The antibody Fv in this example covers a surface of a beta/gamma crystallin 'Greek key' domain-containing protein from an Acidobacteriota bacterium, where aspartates and an arginine lie beside a small hydrophobic patch. All structures and binding changes described here are computational predictions, not laboratory observations.

Target: MDGGRQAKLSWKKVAFLLGAAVGLGFALPAHTPTSNQLYVYEHINYGGAYIRWDGIRDISDLRSYNTGALGTPNWNDRISSFKVGSDLKVIFYEHINYKGASWTVTGPASIPSLVPNGWNDRASSLRTVPK

Starting Fv: VH: EVQLQESGPSLVKPSQTLSLTCSVTGDSISKGEWSWIRKFPGNKLEYMGYIAVDGFTNYHPSLKSRISITRDTSKNQHYLQLSSVTTEDTATYYCANDEQYYWGEGTLVTVSA VL: DIVLTQSPATLSVTPGDSVSLSCRASQSLRSFLHWYQQKSHESPRLLIKYAKTLVSGIPSRFSGSGSGTDFTLSINSVETEDFGMYFCQQLARRPFTFGGGTKLEIK

In silico complex, binder last:
């Protein structure tokens, strides 16, 4: 018709880092989040698998989101670093369904390790909300 | 290429339950968030709600007591049920992904005695 | 609920004209606004996401601007295929509401 149809691969935009981690050298992803984006990473310093969410999101159970990595099959208790855009706040929750302790970070922020905050590998649910 | 197609009855009587199916081809619905939107006579659009990857649902507050969005990942389909319909529920119903990147063709549902 | 007011309700133009369509929000959206086109007997088509980002496959004559409460969709040199309805939608606070639309029609 009017050529408005598009290949839809938006969840494939949640992609693994390229194989620069195969021992030939490290290629850190050059992600700079837009104002409405959240990137979360499996390892500190923005390493390992990642997922990107756009906009206002309600992620009630990170167990439903696959990393694509054999050793860490889902995102529950796996977030070690993140970047959040300038129009968002991210709220991490200790338990699924937005329960337990919570931690709010107002964008823009690039947090290379959750260890100093006591949140490494701890989030089970999260929300993004407008700043 | 992802395609969405709505199906279900075009005529529903008041007080009945409106039931629609969205069939998705070209990708798995288990990886996405899927929504329903309706367009009333007079070009008014209303976002009805969605179902997330984890099964979480969020509904328009005015519909909360009457709406259910569910899915069957084995059939690659998601569903809308709207109970206790009135003539004010007459609209064209669309299914879409939550980023609204892909929309179905829409199906007109008329609520009439 | 956030109210979106689109103006004008109808805009009559000749192909080749450049136009701007307005969407005003009852409270700040920051950048959380999308623009859609809907032609007769078609489904809505996303044109601009998050106020300013042109969707892949949409002609570059379309652009979005604004933040906060005032947003504009611009069409540089309108083509005959551009006539139809244009809607804005806010994605800042649930429920995600739409504007009432602007009809772009041939003069």
């Amino acid at each position: 018709m009017d050529g408005g149809r598009q290949a839809k691969l938006s969840w494939k935009k949640v992609a693994f880092l390229l194989g620069a981690a195969v021992g030939l050298g490290f290629a850190l992803p050059a992600h700079t989040p837009t104002s409405n984006q959240l990137y979360v990473y499996e390892h500190i310093n923005y390493g390992g698998a990642y997922i990107r969410w756009d906009g206002i999101r309600d992620i009630s159970d990170l167990r439903s989101y696959n990393t694509g990595a054999l050793g860490t099959p889902n995102w529950n208790d796996r977030i070690s670093s993140f970047k959040v855009g300038s129009d968002l706040k991210v709220i991490f929750y200790e338990h699924i369904n937005y329960k337990g302790a919570s931690w709010t970070v107002t964008g823009p922020a690039s947090i290379p390790s959750l260890v100093p905050n006591g949140w490494n590998d701890r989030a089970s649910s999260l929300r993004t909300v407008p700043k | 290429e992802v395609q969405l197609q709505e199906s279900g009855p075009s005529l529903v009587k008041p007080s009945q339950t409106l039931s629609l199916t969205c069939s998705v081809t070209g990708d798995s619905i288990s990886k996405g968030e899927w929504s329903w939107i309706r367009k009333f006579p007079g070009n008014k659009l209303e976002y009805m709600g969605y179902i997330a990857v984890d099964g979480f649902t969020n509904y328009h507050p005015s519909l909360k007591s009457r709406i259910s969005i569910t899915r069957d990942t084995s059939k690659n389909q998601h569903y809308l049920q709207l109970s206790s319909v009135t003539t004010e529920d007459t609209a064209t119903y669309y299914c879409a992904n939550d980023e609204q990147y892909y929309w179905g063709e829409g199906t007109l549902v008329t609520v009439s005695a | 609920d956030i109210v979106l007011t689109q103006s004008p309700a109808t805009l009559s133009v000749t192909p080749g004209d450049s136009v701007s369509l307005s969407c005003r929000a009852s409270q700040s959206l920051r950048s959380f606004l999308h623009w859609y086109q809907q032609k007769s007997h078609e489904s809505p088509r996303l044109l601009i996401k998050y106020a300013k980002t042109l969707v892949s496959g949409i002609p570059s004559r379309f652009s979005g601007s604004g933040s906060g409460t005032d947003f504009t969709l611009s069409i540089n040199s309108v083509e005959t295929e551009d006539f139809g309805m244009y809607f804005c939608q806010q994605l800042a606070r649930r429920p995600f509401t739409f504007g009432g639309g602007t009809k772009l029609e041939i003069k």

Binder residues carry H: or L: for the heavy or light chain, target residues have no prefix, and numbering is sequential along each chain. Initially the heavy chain meets Arg57, Asp58, Ser60 and their neighbours, along with Lys8 and Trp11, while the light chain lies across Ile56, Asp87, Leu88 and Pro130. Each step edits the working design, the best one so far.

## Step 1: H:Asp54

Asparagine in place of H:Asp54 gives a predicted loss. The aspartate hydrogen-bonds to Ser60 and to the backbone of Ser60 and Asp61. Asparagine keeps a bond to Ser60 but loses those to the backbone, and the binder shifts. Since the two side chains are similar in size, the carboxylate itself probably matters.

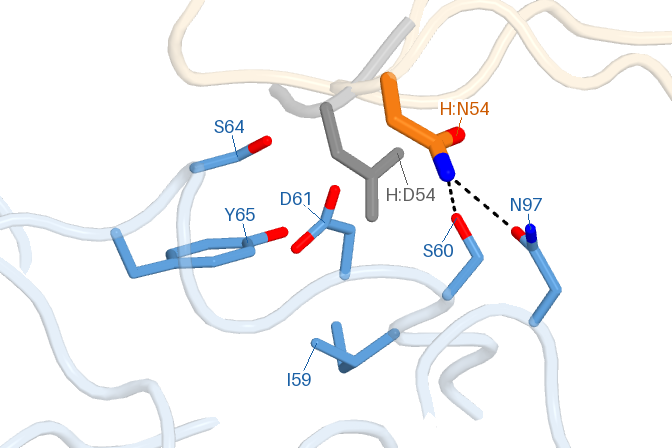
Asparagine (orange) in place of H:Asp54 (gray), with target residues including Ser60 and Asp61 in blue. These views use one predicted model apiece and draw its polar contacts as dashes; the text goes by what most predictions agree on, which may be fewer bonds.

## Step 2: H:Phe56

Aspartate in place of H:Phe56 is predicted to be severely damaging. The ring rests against Asp58 and Ser60, whereas the variant cannot be placed reliably on the target. The edit likely removes useful packing while bringing a negative charge close to Asp58.

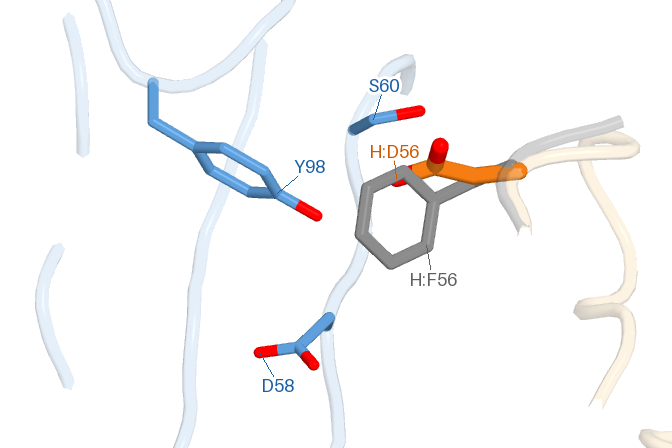
Aspartate in place of H:Phe56, with Asp58, Ser60 and Tyr98.

## Step 3: H:Asp54

Arginine in place of H:Asp54 brings a large predicted loss, with no dependable model of the complex. A short carboxylate can accept hydrogen bonds from backbone amides, and a long, positive donor presumably cannot fill that role at Ser60 and Asp61.

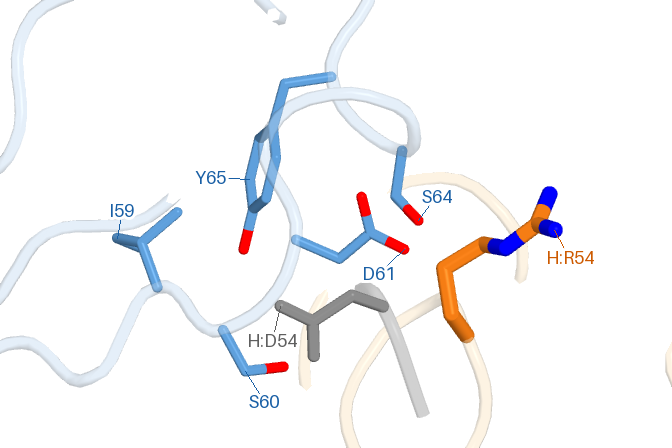
Arginine in place of H:Asp54, overlaid on the earlier pose near Ser60, Asp61 and Tyr65.

## Step 4: L:Arg94

Asparagine in place of L:Arg94 is predicted to be highly damaging. The arginine forms a salt bridge with Asp58, which a short, neutral amide cannot reproduce. That is a plausible cause, although the variant's binding arrangement is uncertain.

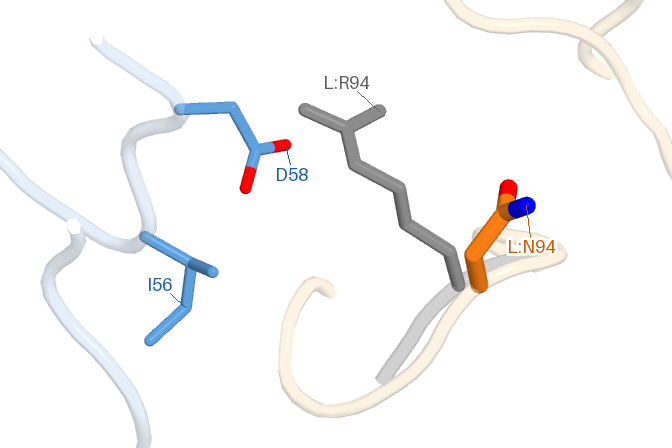
Asparagine in place of L:Arg94, overlaid on the earlier pose with Ile56 and Asp58.

## Step 5: L:Arg93

Tyrosine in place of L:Arg93 yields a predicted gain and enters the working design. Both residues lie against Pro130, but an aromatic face may suit the proline ring better. The binder also moves: L:Arg30 trades its salt bridge with Asp87 for a hydrogen bond to the Lys131 backbone, and some heavy-chain packing against Trp11 disappears.

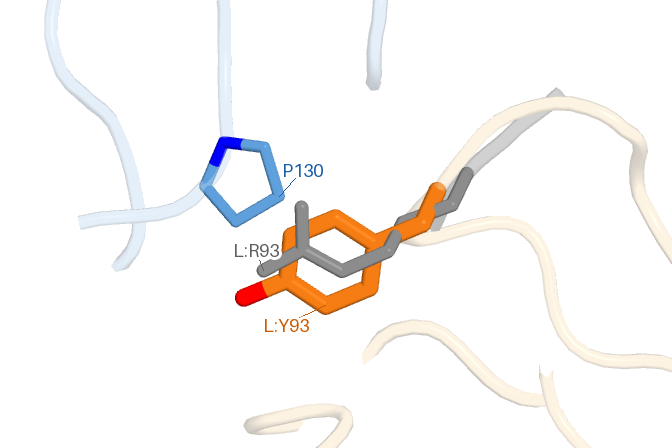
Tyrosine in place of L:Arg93, beside Pro130.

## Step 6: H:Ser30, H:Val53 and H:Phe56

Threonine in place of H:Ser30, glycine in place of H:Val53 and isoleucine in place of H:Phe56 together cause a large predicted loss. Beforehand, the serine has no lasting contact, the valine meets Ser64 and Tyr65, and the phenylalanine meets Asp58, Ser60 and Tyr98. No trustworthy pose emerges afterwards. Reduced packing is a reasonable explanation, but no single edit can be blamed.

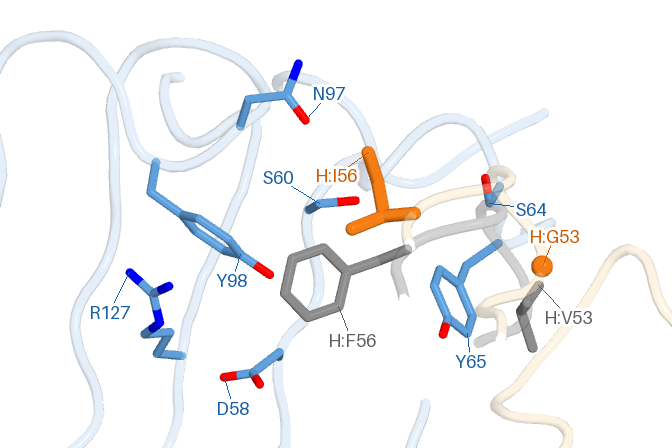
Isoleucine in place of H:Phe56 and glycine in place of H:Val53, with Asp58, Ser60, Tyr65 and Tyr98.

## Step 7: H:Glu99

Aspartate in place of H:Glu99 is predicted to be tolerated, with too little change to be adopted. Glutamate touches Leu18 and pairs with Arg57, but also sits near the target's like-charged Asp54. In a shifted pose, aspartate only grazes Asp2, Gly3 and Gly4. Losing an attraction and a repulsion together may roughly balance out.

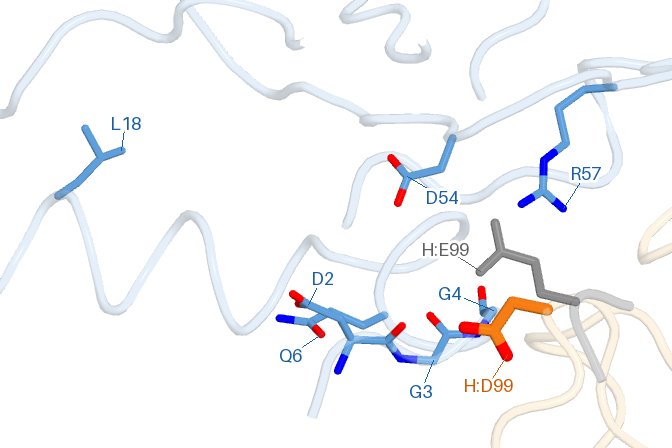
Aspartate in place of H:Glu99, with the target's Asp2, Leu18, Asp54 and Arg57.

## Step 8: L:Val55

Methionine in place of L:Val55 leaves predicted binding about the same, so valine stays. Neither side chain makes sustained contact with the target, which fits the neutral result.

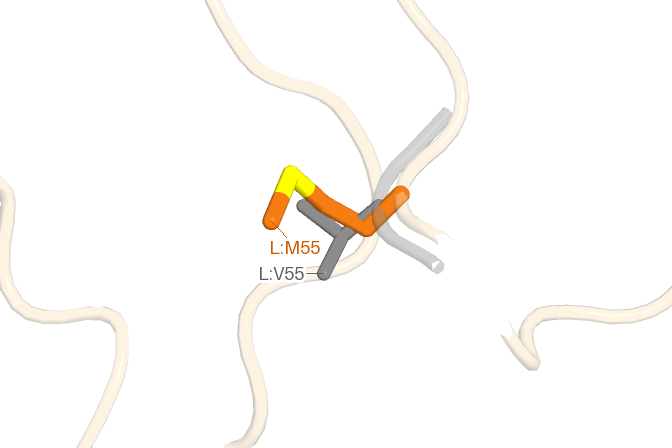
Methionine in place of L:Val55, with no target residue near enough to show.

## Step 9: L:Phe32

With tyrosine in place of L:Phe32, the predicted loss is large. Phenylalanine nestles among Asn36, Ile56, Asp87, Leu88 and Pro130, while the variant has no reliable placement. Tyrosine adds only a hydroxyl, suggesting that this partly hydrophobic site lacks either room or a hydrogen-bond partner for it.

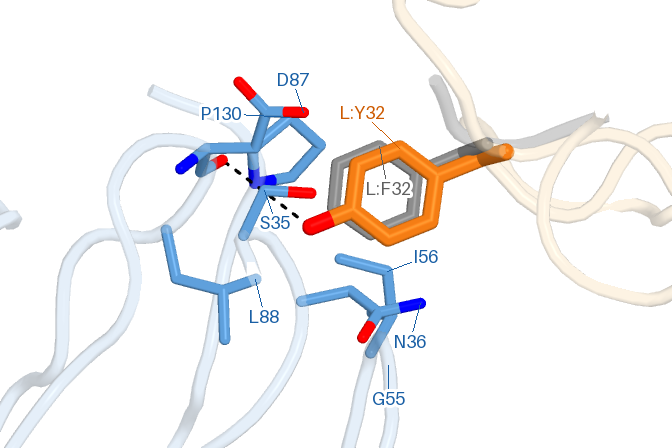
Tyrosine in place of L:Phe32, among Asn36, Ile56, Asp87, Leu88 and Pro130.

## Step 10: H:Gly32, H:Glu99 and L:Arg30

Combining serine in place of H:Gly32, aspartate in place of H:Glu99 and tyrosine in place of L:Arg30 is predicted to be advantageous, and all three carry forward. Serine hydrogen-bonds to the backbone of Leu17, which glycine only brushes. Aspartate gives up the glutamate's contacts. Tyrosine retains the arginine's packing against Asp87 and its bond to the Lys131 backbone, and adds packing against Pro130 and Lys131. As the pose adjusts, the L:Ser31 backbone bonds to Asp87.

The aspartate edit is neutral alone in step 7, so the benefit may come from the other edits or from the combination.

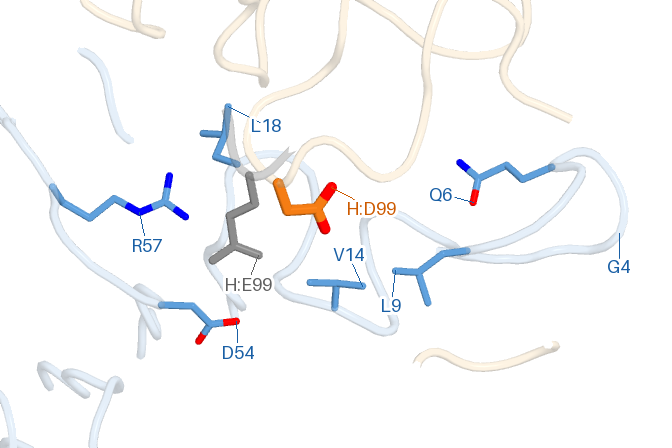
Aspartate in place of H:Glu99, with the target's Val14, Leu18, Asp54 and Arg57.

## Step 11: H:Ser32, H:Val53 and L:Tyr30

Glycine in place of H:Ser32, alanine in place of H:Val53 and serine in place of L:Tyr30 produce a predicted loss. Glycine forfeits the Leu17 bond, alanine keeps Tyr65 but loses Leu18 and Ser64, and serine reaches only Asp87. The binder shifts, breaking the H:Asp98 salt bridge to Arg57 and bonds from L:Ser31 to Ser35 and Asp87. All three residues shrink, and their individual costs cannot be separated.

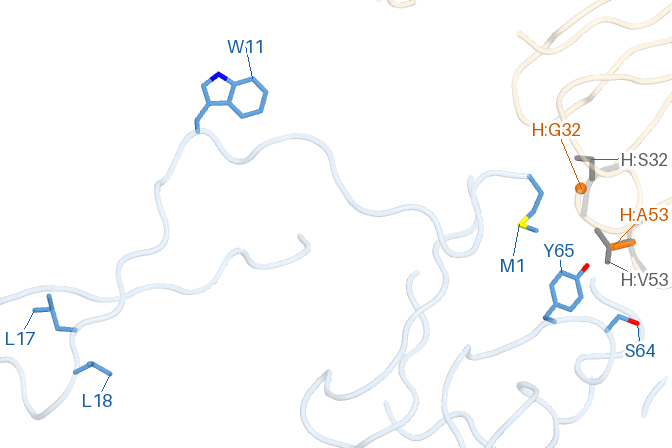
Alanine in place of H:Val53 and glycine in place of H:Ser32, with Leu17, Leu18, Ser64 and Tyr65.

## Step 12: H:Gln100

Glutamate in place of H:Gln100 gives a predicted gain and joins the working design. Neither residue holds a contact with the target, so the effect appears indirect. In the new pose, Arg57 hydrogen-bonds to H:Tyr101 and the H:Asp98 backbone, while its salt bridge with H:Asp98 disappears, as does the bond from L:Tyr30 to Lys131. The rearrangement around Arg57 may account for the benefit.

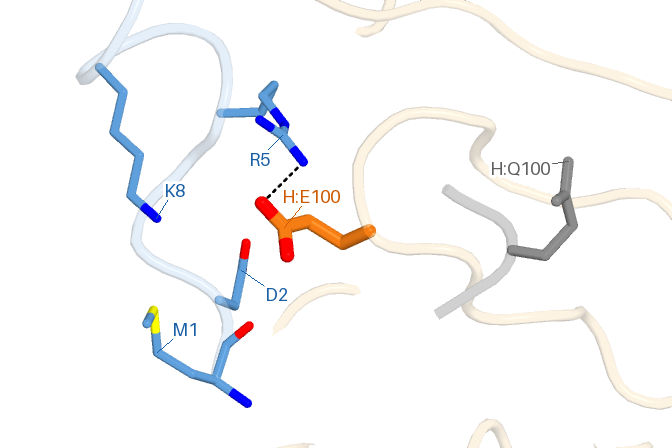
Glutamate in place of H:Gln100, with the earlier binder overlaid on the new pose near Met1, Asp2, Arg5 and Lys8.

## Step 13: L:Val55

Glycine in place of L:Val55 is predicted to be tolerated but offers no clear advantage, and valine remains. Neither engages the target. As with methionine, side-chain size seems to matter little here.

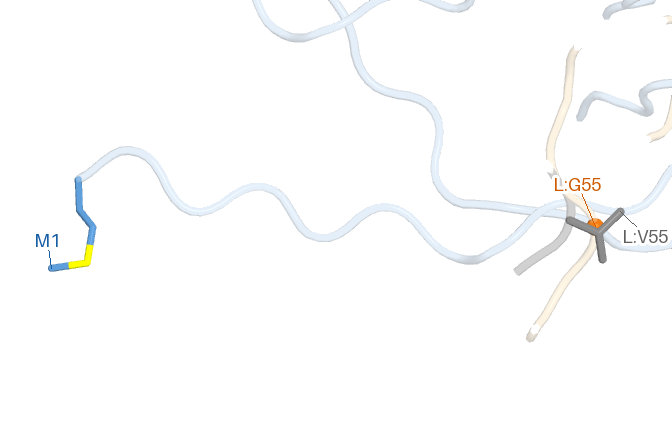
Glycine in place of L:Val55, with Met1.

## Step 14: L:Ser31, L:Ala92 and L:Tyr93

Alanine in place of L:Ser31, leucine in place of L:Ala92 and phenylalanine in place of L:Tyr93 are together predicted to be very damaging. In the working design, the serine hydrogen-bonds to Ser35 and Asp87, the alanine lightly touches Ile56 and Pro130, and the tyrosine rests on Pro130. The variant yields no convincing complex. Losing the serine hydroxyl or crowding in a leucine could be responsible, and the phenylalanine may also contribute.

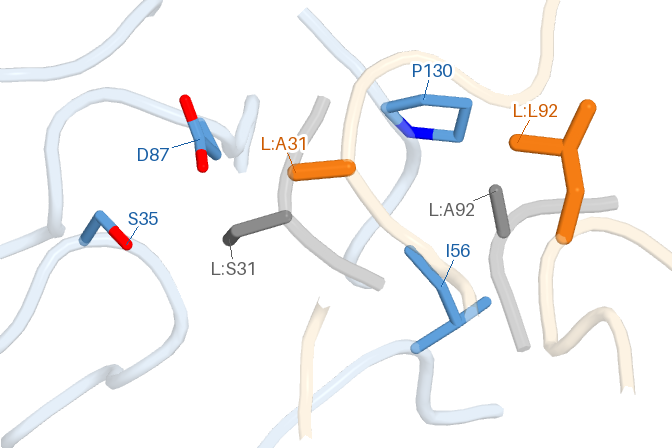
Alanine in place of L:Ser31 and leucine in place of L:Ala92, with Ser35, Ile56, Asp87 and Pro130.

## Step 15: H:Glu33, H:Tyr50 and L:Leu91

Aspartate in place of H:Glu33, phenylalanine in place of H:Tyr50 and glutamine in place of L:Leu91 lead to a predicted loss. Aspartate preserves the salt bridge to Arg57, and glutamine skims Ile56 just as leucine does. Phenylalanine loses the tyrosine's hydrogen bond to Asp58, and Arg57 loses its bonds to H:Tyr101 and the H:Asp98 backbone. These missing bonds may explain the result, though no edit is tested alone.

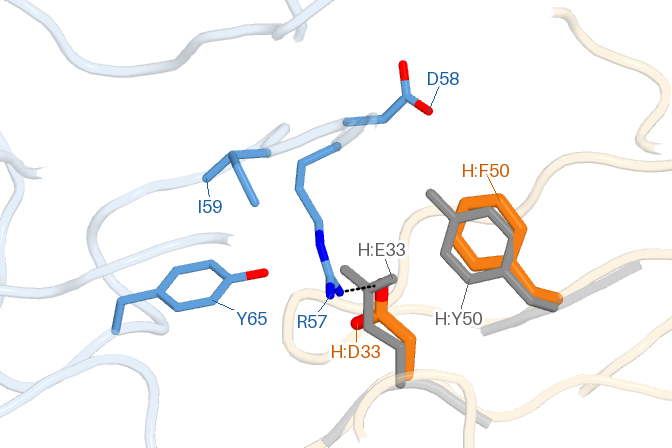
Aspartate in place of H:Glu33 and phenylalanine in place of H:Tyr50, with Arg57 and Asp58.

## What the predictions favor

The best design is the one from step 12, a large predicted gain over the start with a confidently modelled interface. It carries H:Ser32, H:Asp99, H:Glu100, L:Tyr30 and L:Tyr93.

Final Fv: VH: EVQLQESGPSLVKPSQTLSLTCSVTGDSISKSEWSWIRKFPGNKLEYMGYIAVDGFTNYHPSLKSRISITRDTSKNQHYLQLSSVTTEDTATYYCANDDEYYWGEGTLVTVSA VL: DIVLTQSPATLSVTPGDSVSLSCRASQSLYSFLHWYQQKSHESPRLLIKYAKTLVSGIPSRFSGSGSGTDFTLSINSVETEDFGMYFCQQLAYRPFTFGGGTKLEIK

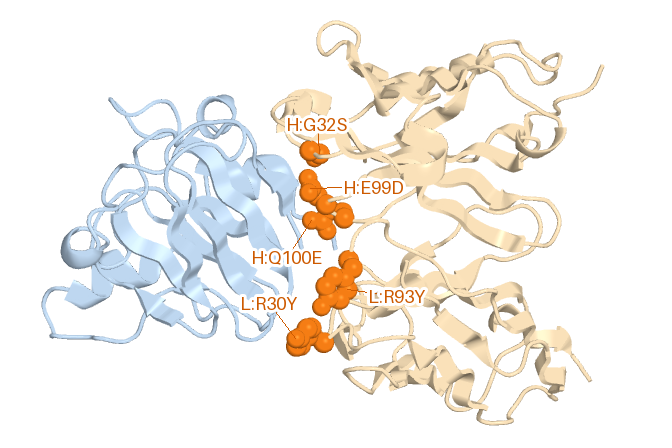
The whole final complex, with the target pale blue, the binder pale orange and side chains that differ from the start as orange spheres.

Around Arg57, the predictions favor acidic and hydrogen-bonding partners. In the final model, H:Glu33 and H:Asp99 form salt bridges with it, supported by H:Tyr101 and the H:Asp98 backbone. Neighbouring Asp58 is matched by the positive L:Arg94 and the hydroxyl of H:Tyr50. A short carboxylate at H:Asp54 suits the backbone of Ser60 and Asp61, and the small, polar L:Ser31 suits Ser35 and Asp87.

For packing, the predictions favor aromatic rings: L:Phe32 in the patch formed by Ile56, Leu88 and Pro130, L:Tyr30 and L:Tyr93 around Pro130, and H:Phe56 against Asp58, Ser60 and Tyr98. They are indifferent to the edits tried at L:Val55. They disfavor adding a hydroxyl to L:Phe32, putting an acid at H:Phe56, removing the charge of L:Arg94, and neutralizing or reversing that of H:Asp54.